The target was DNA polymerase V subunit UmuD from Chryseobacterium.

Target sequence: MEDGNLEIFKLDSAGSLILKPLNESLKAGGYGSFPSAALDFPDDSIDFLKLLVKDPITTFPGRISGDSLKDIGVLDGDWCLIQKGIEAKPNDIVAAIIENQFFIKRFKPKYDDNNKLQELKLNSENPDFSNFDINDETEFFLWGVVTWTFRNWRKL

Starting nanobody, numbered sequentially along the chain: QVQLVETGGGLVQPGGSLKLSCAASGSISSFLSVGWYRQAPGKQRELVATMYRTYMTTSEDSVKGRFTISRDNAKNTVYLQMNSLKPEDTAVYYCNAGKRFGSSGDYWGQGTQVTVSS

Here is the predicted structure of the unmutated complex.
């Protein structure tokens, strides 16, 4: 059995980060051009934390270890955000508890003609790692859906 | 043999709420899935919501955000909280439970009528 590859944390507080589109310089023109038309555009600010964190109470940071999702560009030491309380869809990346250990895997359900779950696989995105075939006897808990991944390039 | 009995149906105005209950004659904690289906006149029975043990739920797109499935293993009861009801929610609602993946060998209740009209 593969060891767990996901460590989960808790958000303690929330702030805001306001994003502003960087389009002023492209619209301002060059040589004594149009008076400031780009500066007349509406402010389209974005709260970056609200973009990433829909609900701080149900959103959890996670730290990823190992290479089981390498083929989709998720690497050892990457961070993720996990949203609880939303329904996982086929091909989502999920945080799951399997045999009392946390994993990050690709969600691969198969439904029958009555829309009931007929088969469930939790796949790695790396051929060197195991996939999990979840059956009636498997201790399995779908903990949450991974919404974002992040990598700190300064630490590499 | 496990029996499922639905209660809580009735007549309600649009925008109203109902809570359906499904009492099981045996332990529901051993079931892989519990859920609710509905069948409107002249239509095929369709999934409303399913809960796989205590760890995963699925629901039909037209009811997401309005209907919530839940369960109480100590009372052997499954619930469907139905909010913001619309006339198109009018149907017979059936409780469903299964011990295995797929639909083979599932248990069904007799159904309870929900009618949403002015």
């Amino acid at each position: 059995m593969e060891d767990g590859n996901l460590e989960i944390f808790k958000l303690d507080s929330a702030g805001s980060l306001i994003l502003k589109p960087l389009n002023e310089s492209l619209k301002a023109g060059g040589y004594g051009s149009f008076p400031s038309a780009a500066l007349d555009f509406p402010d389209d600010s974005i709260d970056f934390l609200k973009l990433l964190v829909k609900d701080p109470i149900t959103t959890f940071p996670g730290r990823i270890s190992g290479d089981s999702l390498k083929d989709i560009g998720v690497l050892d030491g990457d961070w993720c955000l996990i949203q609880k309380g939303i329904e996982a869809k086929p091909n989502d990346i999920v945080a799951a508890i399997i045999e009392n250990q946390f994993f990050i895997k690709r969600f691969k359900p198969k439904y029958d003609d009555n829309n009931k779950l007929q088969e469930l696989k939790l796949n790695s995105e790396n051929p060197d790692f195991s996939n999990f075939d979840i059956n009636d006897e498997t201790e399995f808990f779908l903990w949450g859906v991974v919404t974002w991944t992040f990598r700190n390039w300064r630490k590499l | 043999q496990v029996q499922l009995v639905e209660t809580g149906g009735g007549l309600v105005q649009p925008g109203g709420s109902l809570k359906l209950s499904c009492a099981a004659s045996g332990s529901i904690s051993s079931f892989l899935s519990v859920g609710w289906y509905r069948q409107a006149p002249g239509k095929q029975r369709e999934l409303v919501a399913t809960m796989y043990r205590t760890y995963m739920t699925t629901s039909e797109d037209s009811v997401k955000g309005r209907f919530t499935i839940s369960r109480d293993n100590a009372k052997n009861t499954v619930y469907l909280q139905m909010n913001s009801l619309k006339p198109e929610d009018t149907a017979v609602y059936y409780c469903n439970a299964g011990k295995r993946f797929g639909s083979s060998g599932d248990y069904w209740g007799q159904g309870t009528q929900v009618t949403v009209s002015s």

However plausible, all structures and binding effects described here were computed, not measured.

The first step, Thr58Ser + Gly102Arg, severely compromised predicted affinity. The binder's Thr58 had rested against target Glu87, and Gly102 had shared a backbone hydrogen bond with target Leu117. The variant could not be placed reliably, leaving the cause unclear. The starting nanobody remained the template, the best design so far and the basis for further swaps.

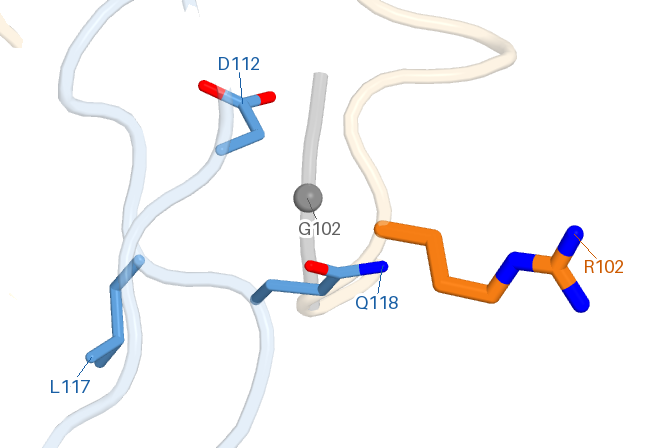
Gly102Arg with target Asp112, Leu117 and Gln118, showing the old residue in gray, the new in orange and the target's in blue. Throughout, dashed lines are the polar contacts of just the one model drawn; the discussion ignores those that don't recur across predictions.

For Ser33Ile + Tyr52Val, modelled affinity declined steeply. Ser33 had hydrogen-bonded to target Lys116, while Tyr52 had leaned on target Leu117 and bonded to its backbone. No dependable complex emerged, but both swaps removed hydroxyl groups, which may have left polar partners unsatisfied.

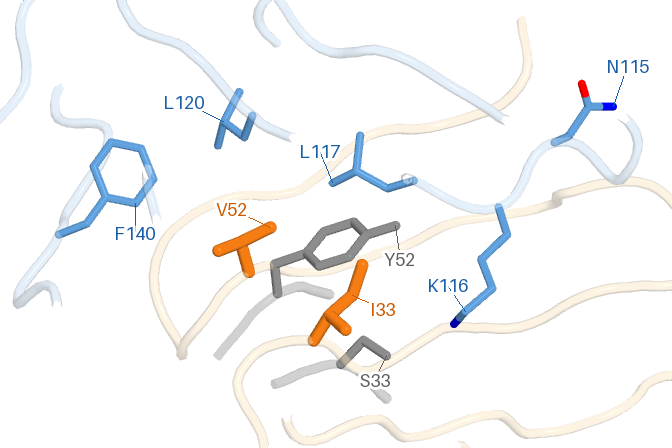
Ser33Ile + Tyr52Val with target Asn115, Lys116 and Leu117.

With Tyr52Asn + Phe101Ile, binding was expected to deteriorate greatly. Besides Tyr52's hold on target Leu117, this step put at risk Phe101's broad contact with target Leu117 through Leu120, Ile134 and Asn135. Both rings went at once and the resulting arrangement was uncertain, so neither swap could be singled out.

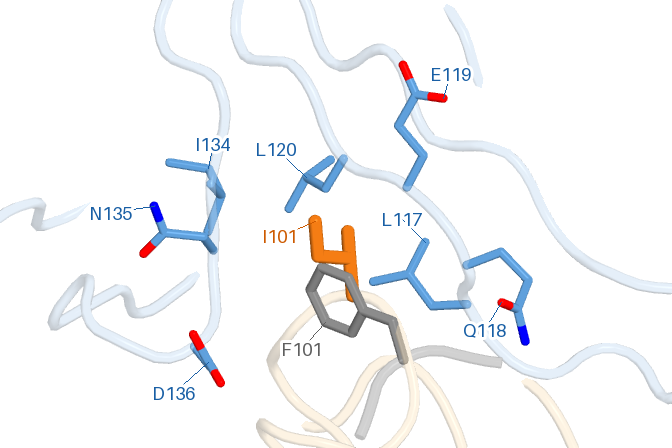
Phe101Ile with target Leu117 through Leu120 and Ile134 through Asp136.

As a result of Tyr55Met + Asp106Glu, predicted affinity fell. Tyr55 had lain against target Phe141, whereas Met55 found no lasting partner. Glu106 kept the salt bridge to target Lys116, but hydrogen bonds elsewhere disappeared, including binder Ser33's to that lysine. Conserving a charge pair did not guarantee its surroundings, and the template stood.

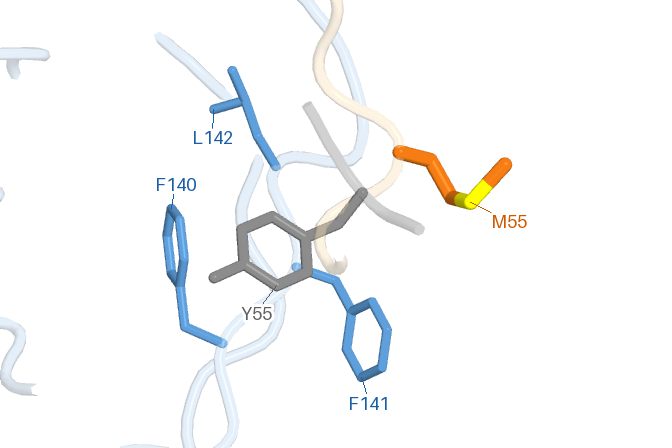
Tyr55Met with target Phe140, Phe141 and Leu142.

The prediction for Tyr55Val + Phe101Met was improved affinity, and this variant became the template. Val55 exchanged the tyrosine's contact with target Phe141 for target Phe107, Leu117, Phe140 and Leu142, a hydrophobic patch that plausibly suited a compact, branched side chain. Met101 covered less than phenylalanine had, but retained target Leu117 through Glu119 and a backbone hydrogen bond to target Asp136.

Nearby, binder Tyr52 switched its hydrogen bond from target Leu117 to Asp136, and binder Arg53 gained bonds to the target backbone at Asn135 and Thr138. Either swap, or both, could have driven the gain.

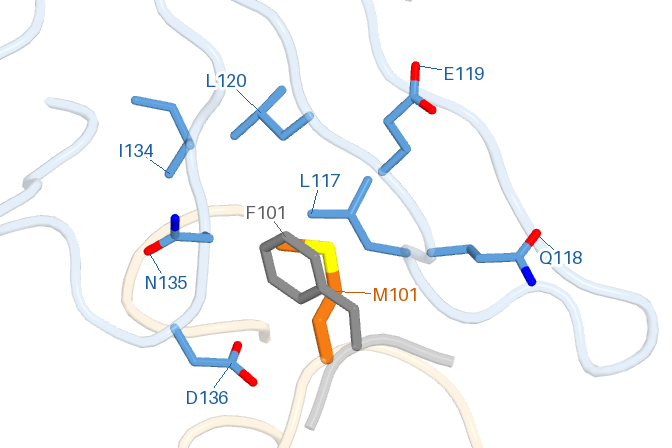
Phe101Met with target Leu117 through Leu120 and Ile134 through Asp136.

For Tyr52Arg + Thr58Ile, computed affinity dropped far below the new template's. Tyr52 had linked target Leu117 and Asp136, and Thr58 had hydrogen-bonded to target Glu87 through both backbone and side chain. Isoleucine lacks the hydroxyl for the latter bond, though no trustworthy structure was available to confirm that explanation.

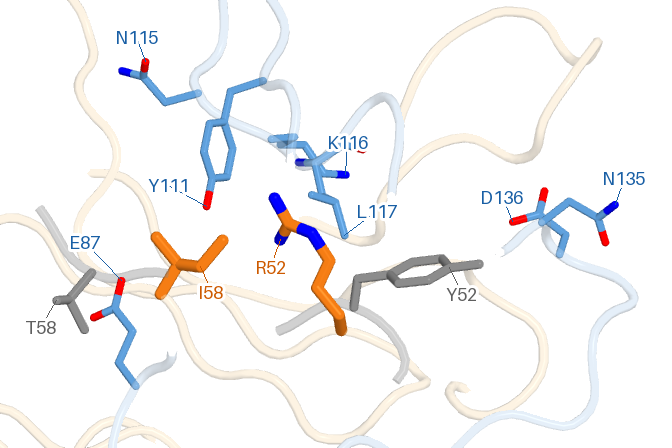
Tyr52Arg + Thr58Ile laid onto the template's pose, with target Glu87, Leu117 and Asp136.

With Arg53Trp + Thr58Tyr, binding was predicted to deteriorate sharply. Arg53 had bonded to the target backbone at Asn135, Asp136 and Thr138. Trp53 instead settled among hydrophobic target residues, including Leu117 and Phe140, while Tyr58 left target Glu87 for Asn115. The binder shifted, and its new packing apparently failed to repay the lost polar anchors.

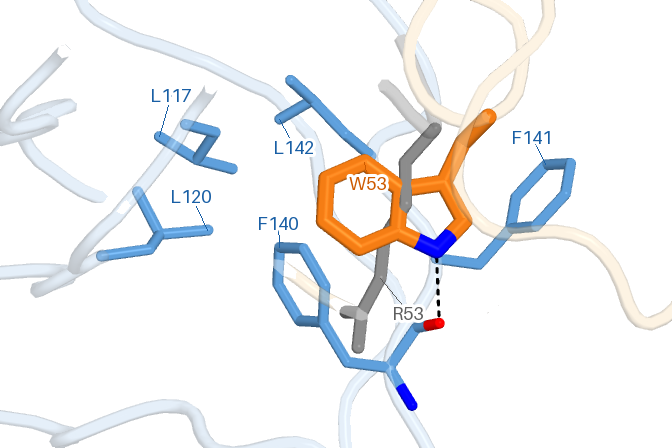
Arg53Trp with target Leu117, Leu120 and Phe140 through Leu142, the old binder laid onto the new pose.

As a result of Gly102Ser + Ser104Gly, predicted affinity was essentially neither gained nor lost. Ser102 gave up glycine's backbone bonds to target Lys116 and Leu117 and only brushed that stretch. Position 104, previously without a steady partner, grazed the same lysine. Gains elsewhere, such as binder Tyr52 bonding to the backbone of target Asn135, may have compensated. The template was kept.

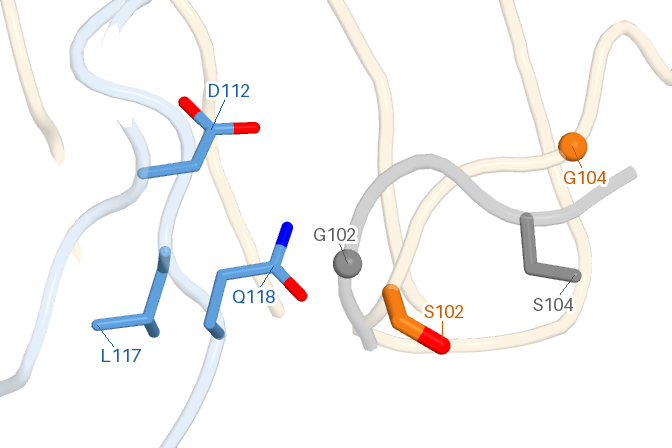
Gly102Ser + Ser104Gly with target Asp112, Leu117 and Gln118.

Gly102Leu + Asp106Ser left modelled affinity badly compromised. Leu102 touched target Leu117 but lacked glycine's backbone bonds, and the short, neutral Ser106 could not replace the salt bridge to target Lys116. The binder shifted, perhaps because both attachments to this target loop were loosened together.

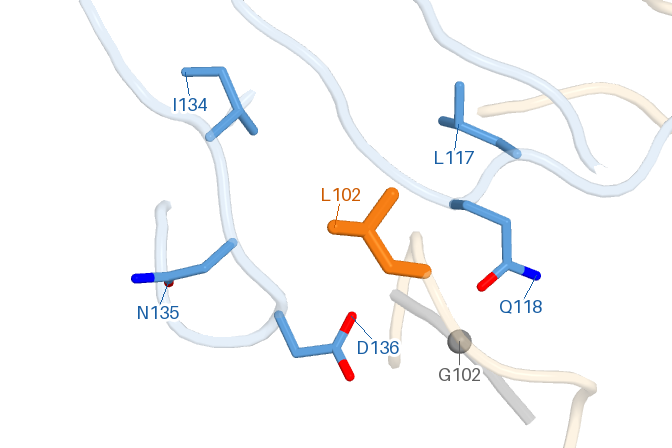
Gly102Leu with target Leu117, Gln118 and Asp136, the old binder laid onto the new pose.

For Thr50Ile + Tyr52Gly, predicted affinity declined heavily. Thr50 had only skimmed target Asn115 and Lys116, whereas Tyr52 had engaged target Leu117 and Asp136. Deleting the tyrosine side chain seemed the likelier cause, although the variant's placement was unresolved.

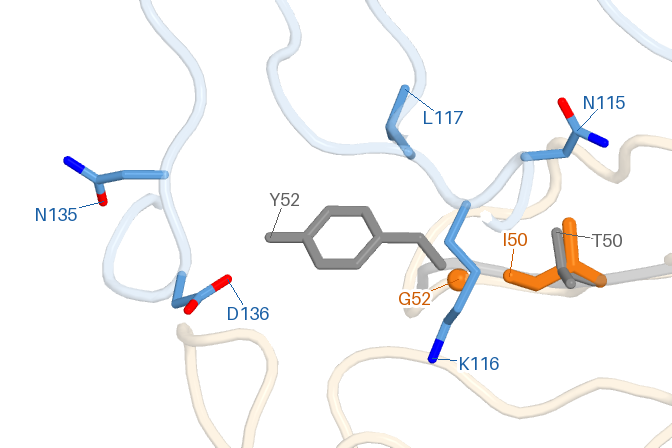
Thr50Ile + Tyr52Gly laid onto the template's pose, with target Asn115, Lys116, Leu117 and Asp136.

With Thr57Arg + Met101Leu, binding was expected to persist about unchanged. Arg57 kept threonine's contact with target Tyr111 and added hydrogen bonds to target Asn115. Leu101, hydrophobic like methionine, held on to target Leu117, Gln118 and Asp136 but lost Glu119. The extra bonds brought no clear net benefit, and neither swap was carried forward.

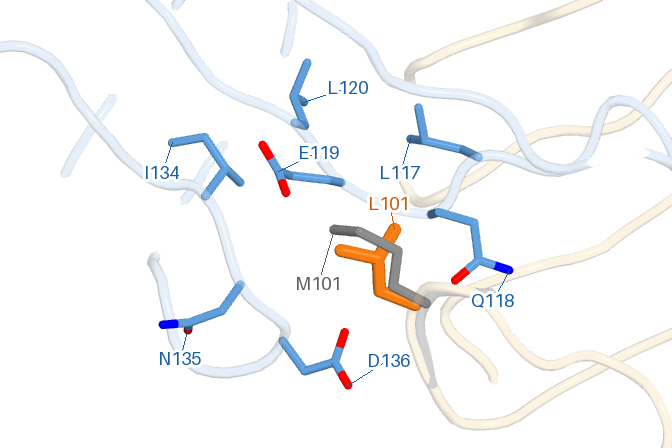
Met101Leu with target Leu117, Gln118, Glu119 and Asp136.

As a result of Tyr52His + Ser103Asp, much predicted affinity was lost. The shorter His52 still met target Leu117 but no longer bonded to Asp136. Ser103 had hydrogen-bonded to target Asp112 and Asn114, whereas Asp103 bonded only through its backbone to target Lys116. Repulsion from the similarly charged Asp112 may have contributed.

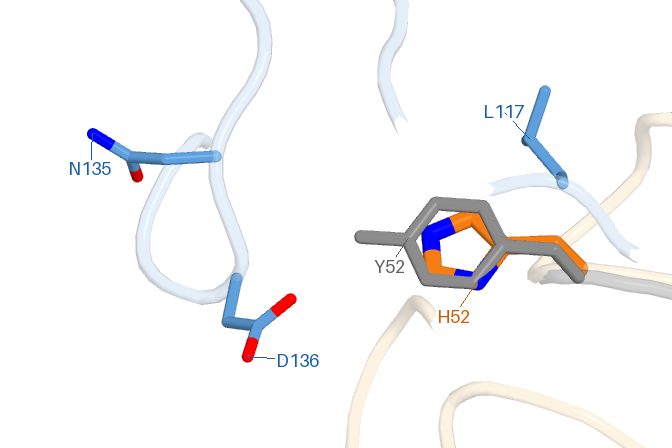
Tyr52His with target Leu117, Asn135 and Asp136.

The prediction for Leu32Pro + Tyr52Arg was greatly compromised affinity. Both original residues had contacted target Asp136. Arginine might seem a natural partner for that acid, yet no credible complex resulted. Losing the aromatic ring, constraining the loop with proline, or both could have been responsible.

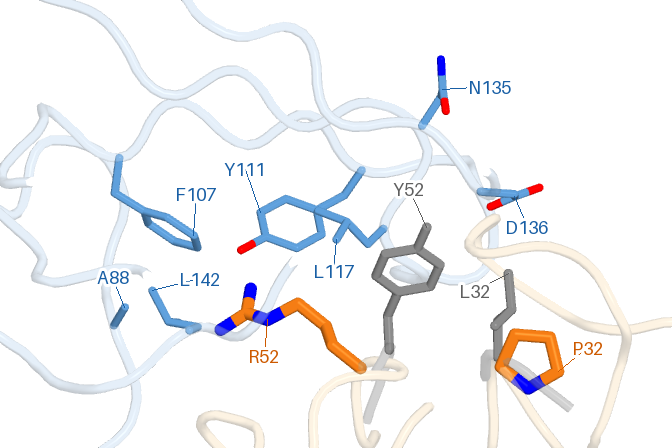
Leu32Pro + Tyr52Arg laid onto the template's pose, with target Leu117, Asn135 and Asp136.

For Arg53Lys + Gly102Tyr, computed affinity improved, and the variant became the template. Lys53, another long, positive hydrogen-bond donor, preserved arginine's bonds to the target backbone at Asn135, Asp136 and Thr138. Tyr102 traded glycine's backbone bonds for a hydrogen bond to target Asp112 and packing against Asp112, Lys116 and Gln118.

Binder Tyr52 also gained bonds to the backbone of target Asn135 and Asp136, and Thr57 to target Tyr111, while binder Ser33 and Tyr37 lost theirs. A ring with a polar tip plausibly suited the surface facing position 102, but neither swap was tested alone.

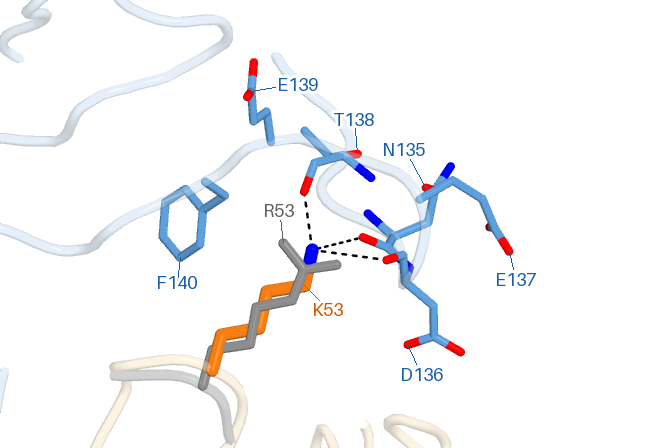
Arg53Lys with target Asn135 through Phe140.

With Tyr52Arg + Val55Leu, binding was predicted to deteriorate severely. Tyr52 had tied target Leu117 to Asn135 and Asp136, and Val55 had nestled against target Phe107, Phe140 and Leu142. The new contacts could not be established, but the result echoed the earlier steps containing Tyr52Arg and so said little about leucine.

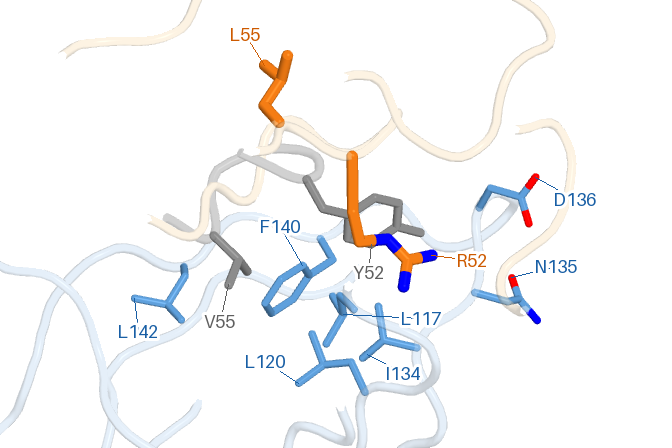
Tyr52Arg + Val55Leu with target Leu117, Asp136, Phe140 and Leu142.

As a result of Thr54Pro + Thr57His, modelled affinity suffered a large loss. Thr54 had touched target Phe141 and bonded to the backbone of Leu142, whereas proline, which cannot donate a hydrogen bond, made no stable contact. His57 lost threonine's bond to target Tyr111 and merely grazed Glu87. The binder shifted, and its Tyr52 let go of target Asn135 and Asp136.

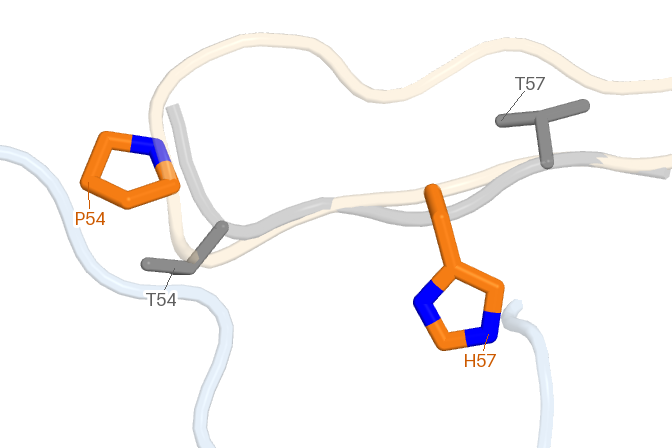
Thr54Pro + Thr57His, the old binder laid onto the new pose, with no target residue near enough to draw.

Lys53Val + Tyr102His left predicted affinity deeply compromised. Valine could not supply lysine's hydrogen bonds to the target backbone and lay against target Phe107 and Leu142 instead. His102 bonded to target Asp136, where tyrosine had bonded to Asp112. The binder sat differently altogether, suggesting that one or both original residues had helped orient it.

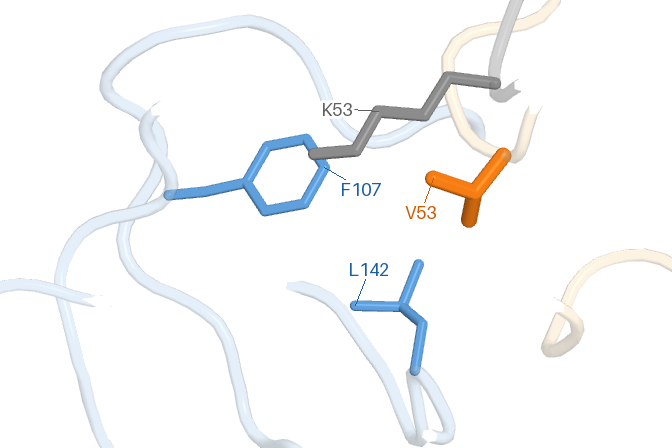
Lys53Val with target Phe107 and Leu142, the old binder laid onto the new pose.

For Thr57Asn + Thr58Arg, expected affinity declined steeply. The threonines had hydrogen-bonded to target Tyr111 and Glu87, respectively. Asn57 scarcely reached the target, while Arg58 lay against both former partners and bonded to target Asn115, without forming a salt bridge to Glu87. Its bulk may have prompted the accompanying shift, which pulled binder Tyr52 off target Asn135 and Asp136.

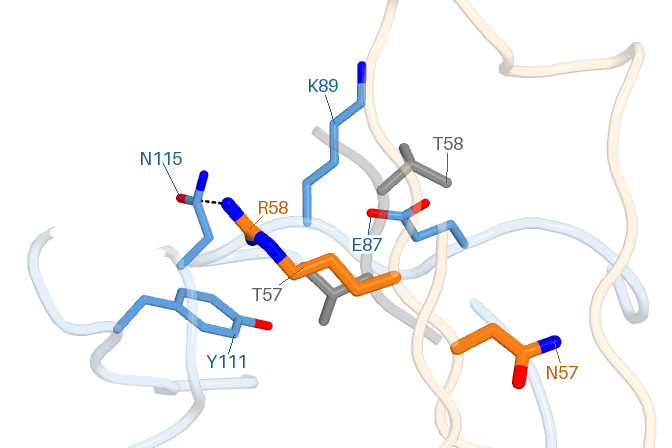
Thr57Asn + Thr58Arg with target Glu87, Lys89, Tyr111 and Asn115.

The best design overall carried Arg53Lys + Tyr55Val + Phe101Met + Gly102Tyr. It was predicted to bind far better than the starting nanobody, with a confidently modelled interface.

Final sequence: QVQLVETGGGLVQPGGSLKLSCAASGSISSFLSVGWYRQAPGKQRELVATMYKTVMTTSEDSVKGRFTISRDNAKNTVYLQMNSLKPEDTAVYYCNAGKRMYSSGDYWGQGTQVTVSS

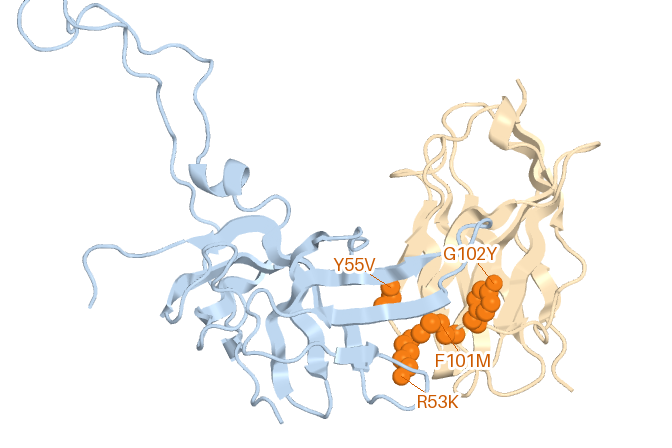
The whole final complex, with the target pale blue, the binder pale orange and side chains that differ from the start as orange spheres.

Taken together, the predictions favored an interface carried by binder positions 52 to 58 in CDR2 and 100 to 103 plus 106 in CDR3. In CDR2, they favored tyrosine at 52 to span target Leu117 and Asp136, lysine or arginine at 53 to bond to the target backbone around Asp136, and compact, hydrophobic valine at 55 against target Phe107, Phe140 and Leu142. Small, polar threonines at 54, 57 and 58 bonded to target Leu142, Tyr111 and Glu87. In CDR3, they favored methionine or leucine at 101 against target Leu117 and Gln118, tyrosine at 102 reaching target Asp112, serine at 103, and aspartate at 106 paired with target Lys116.

The predictions argued against replacing Tyr52 or Thr58, putting hydrophobic residues at 53, introducing proline at 32 or 54, placing an acid at 103, or altering Asp106. Because every step paired two swaps, these preferences remained inferences, with retaining Tyr52 the most often supported. Wherever new contacts came with a displaced binder, predicted binding was far weaker.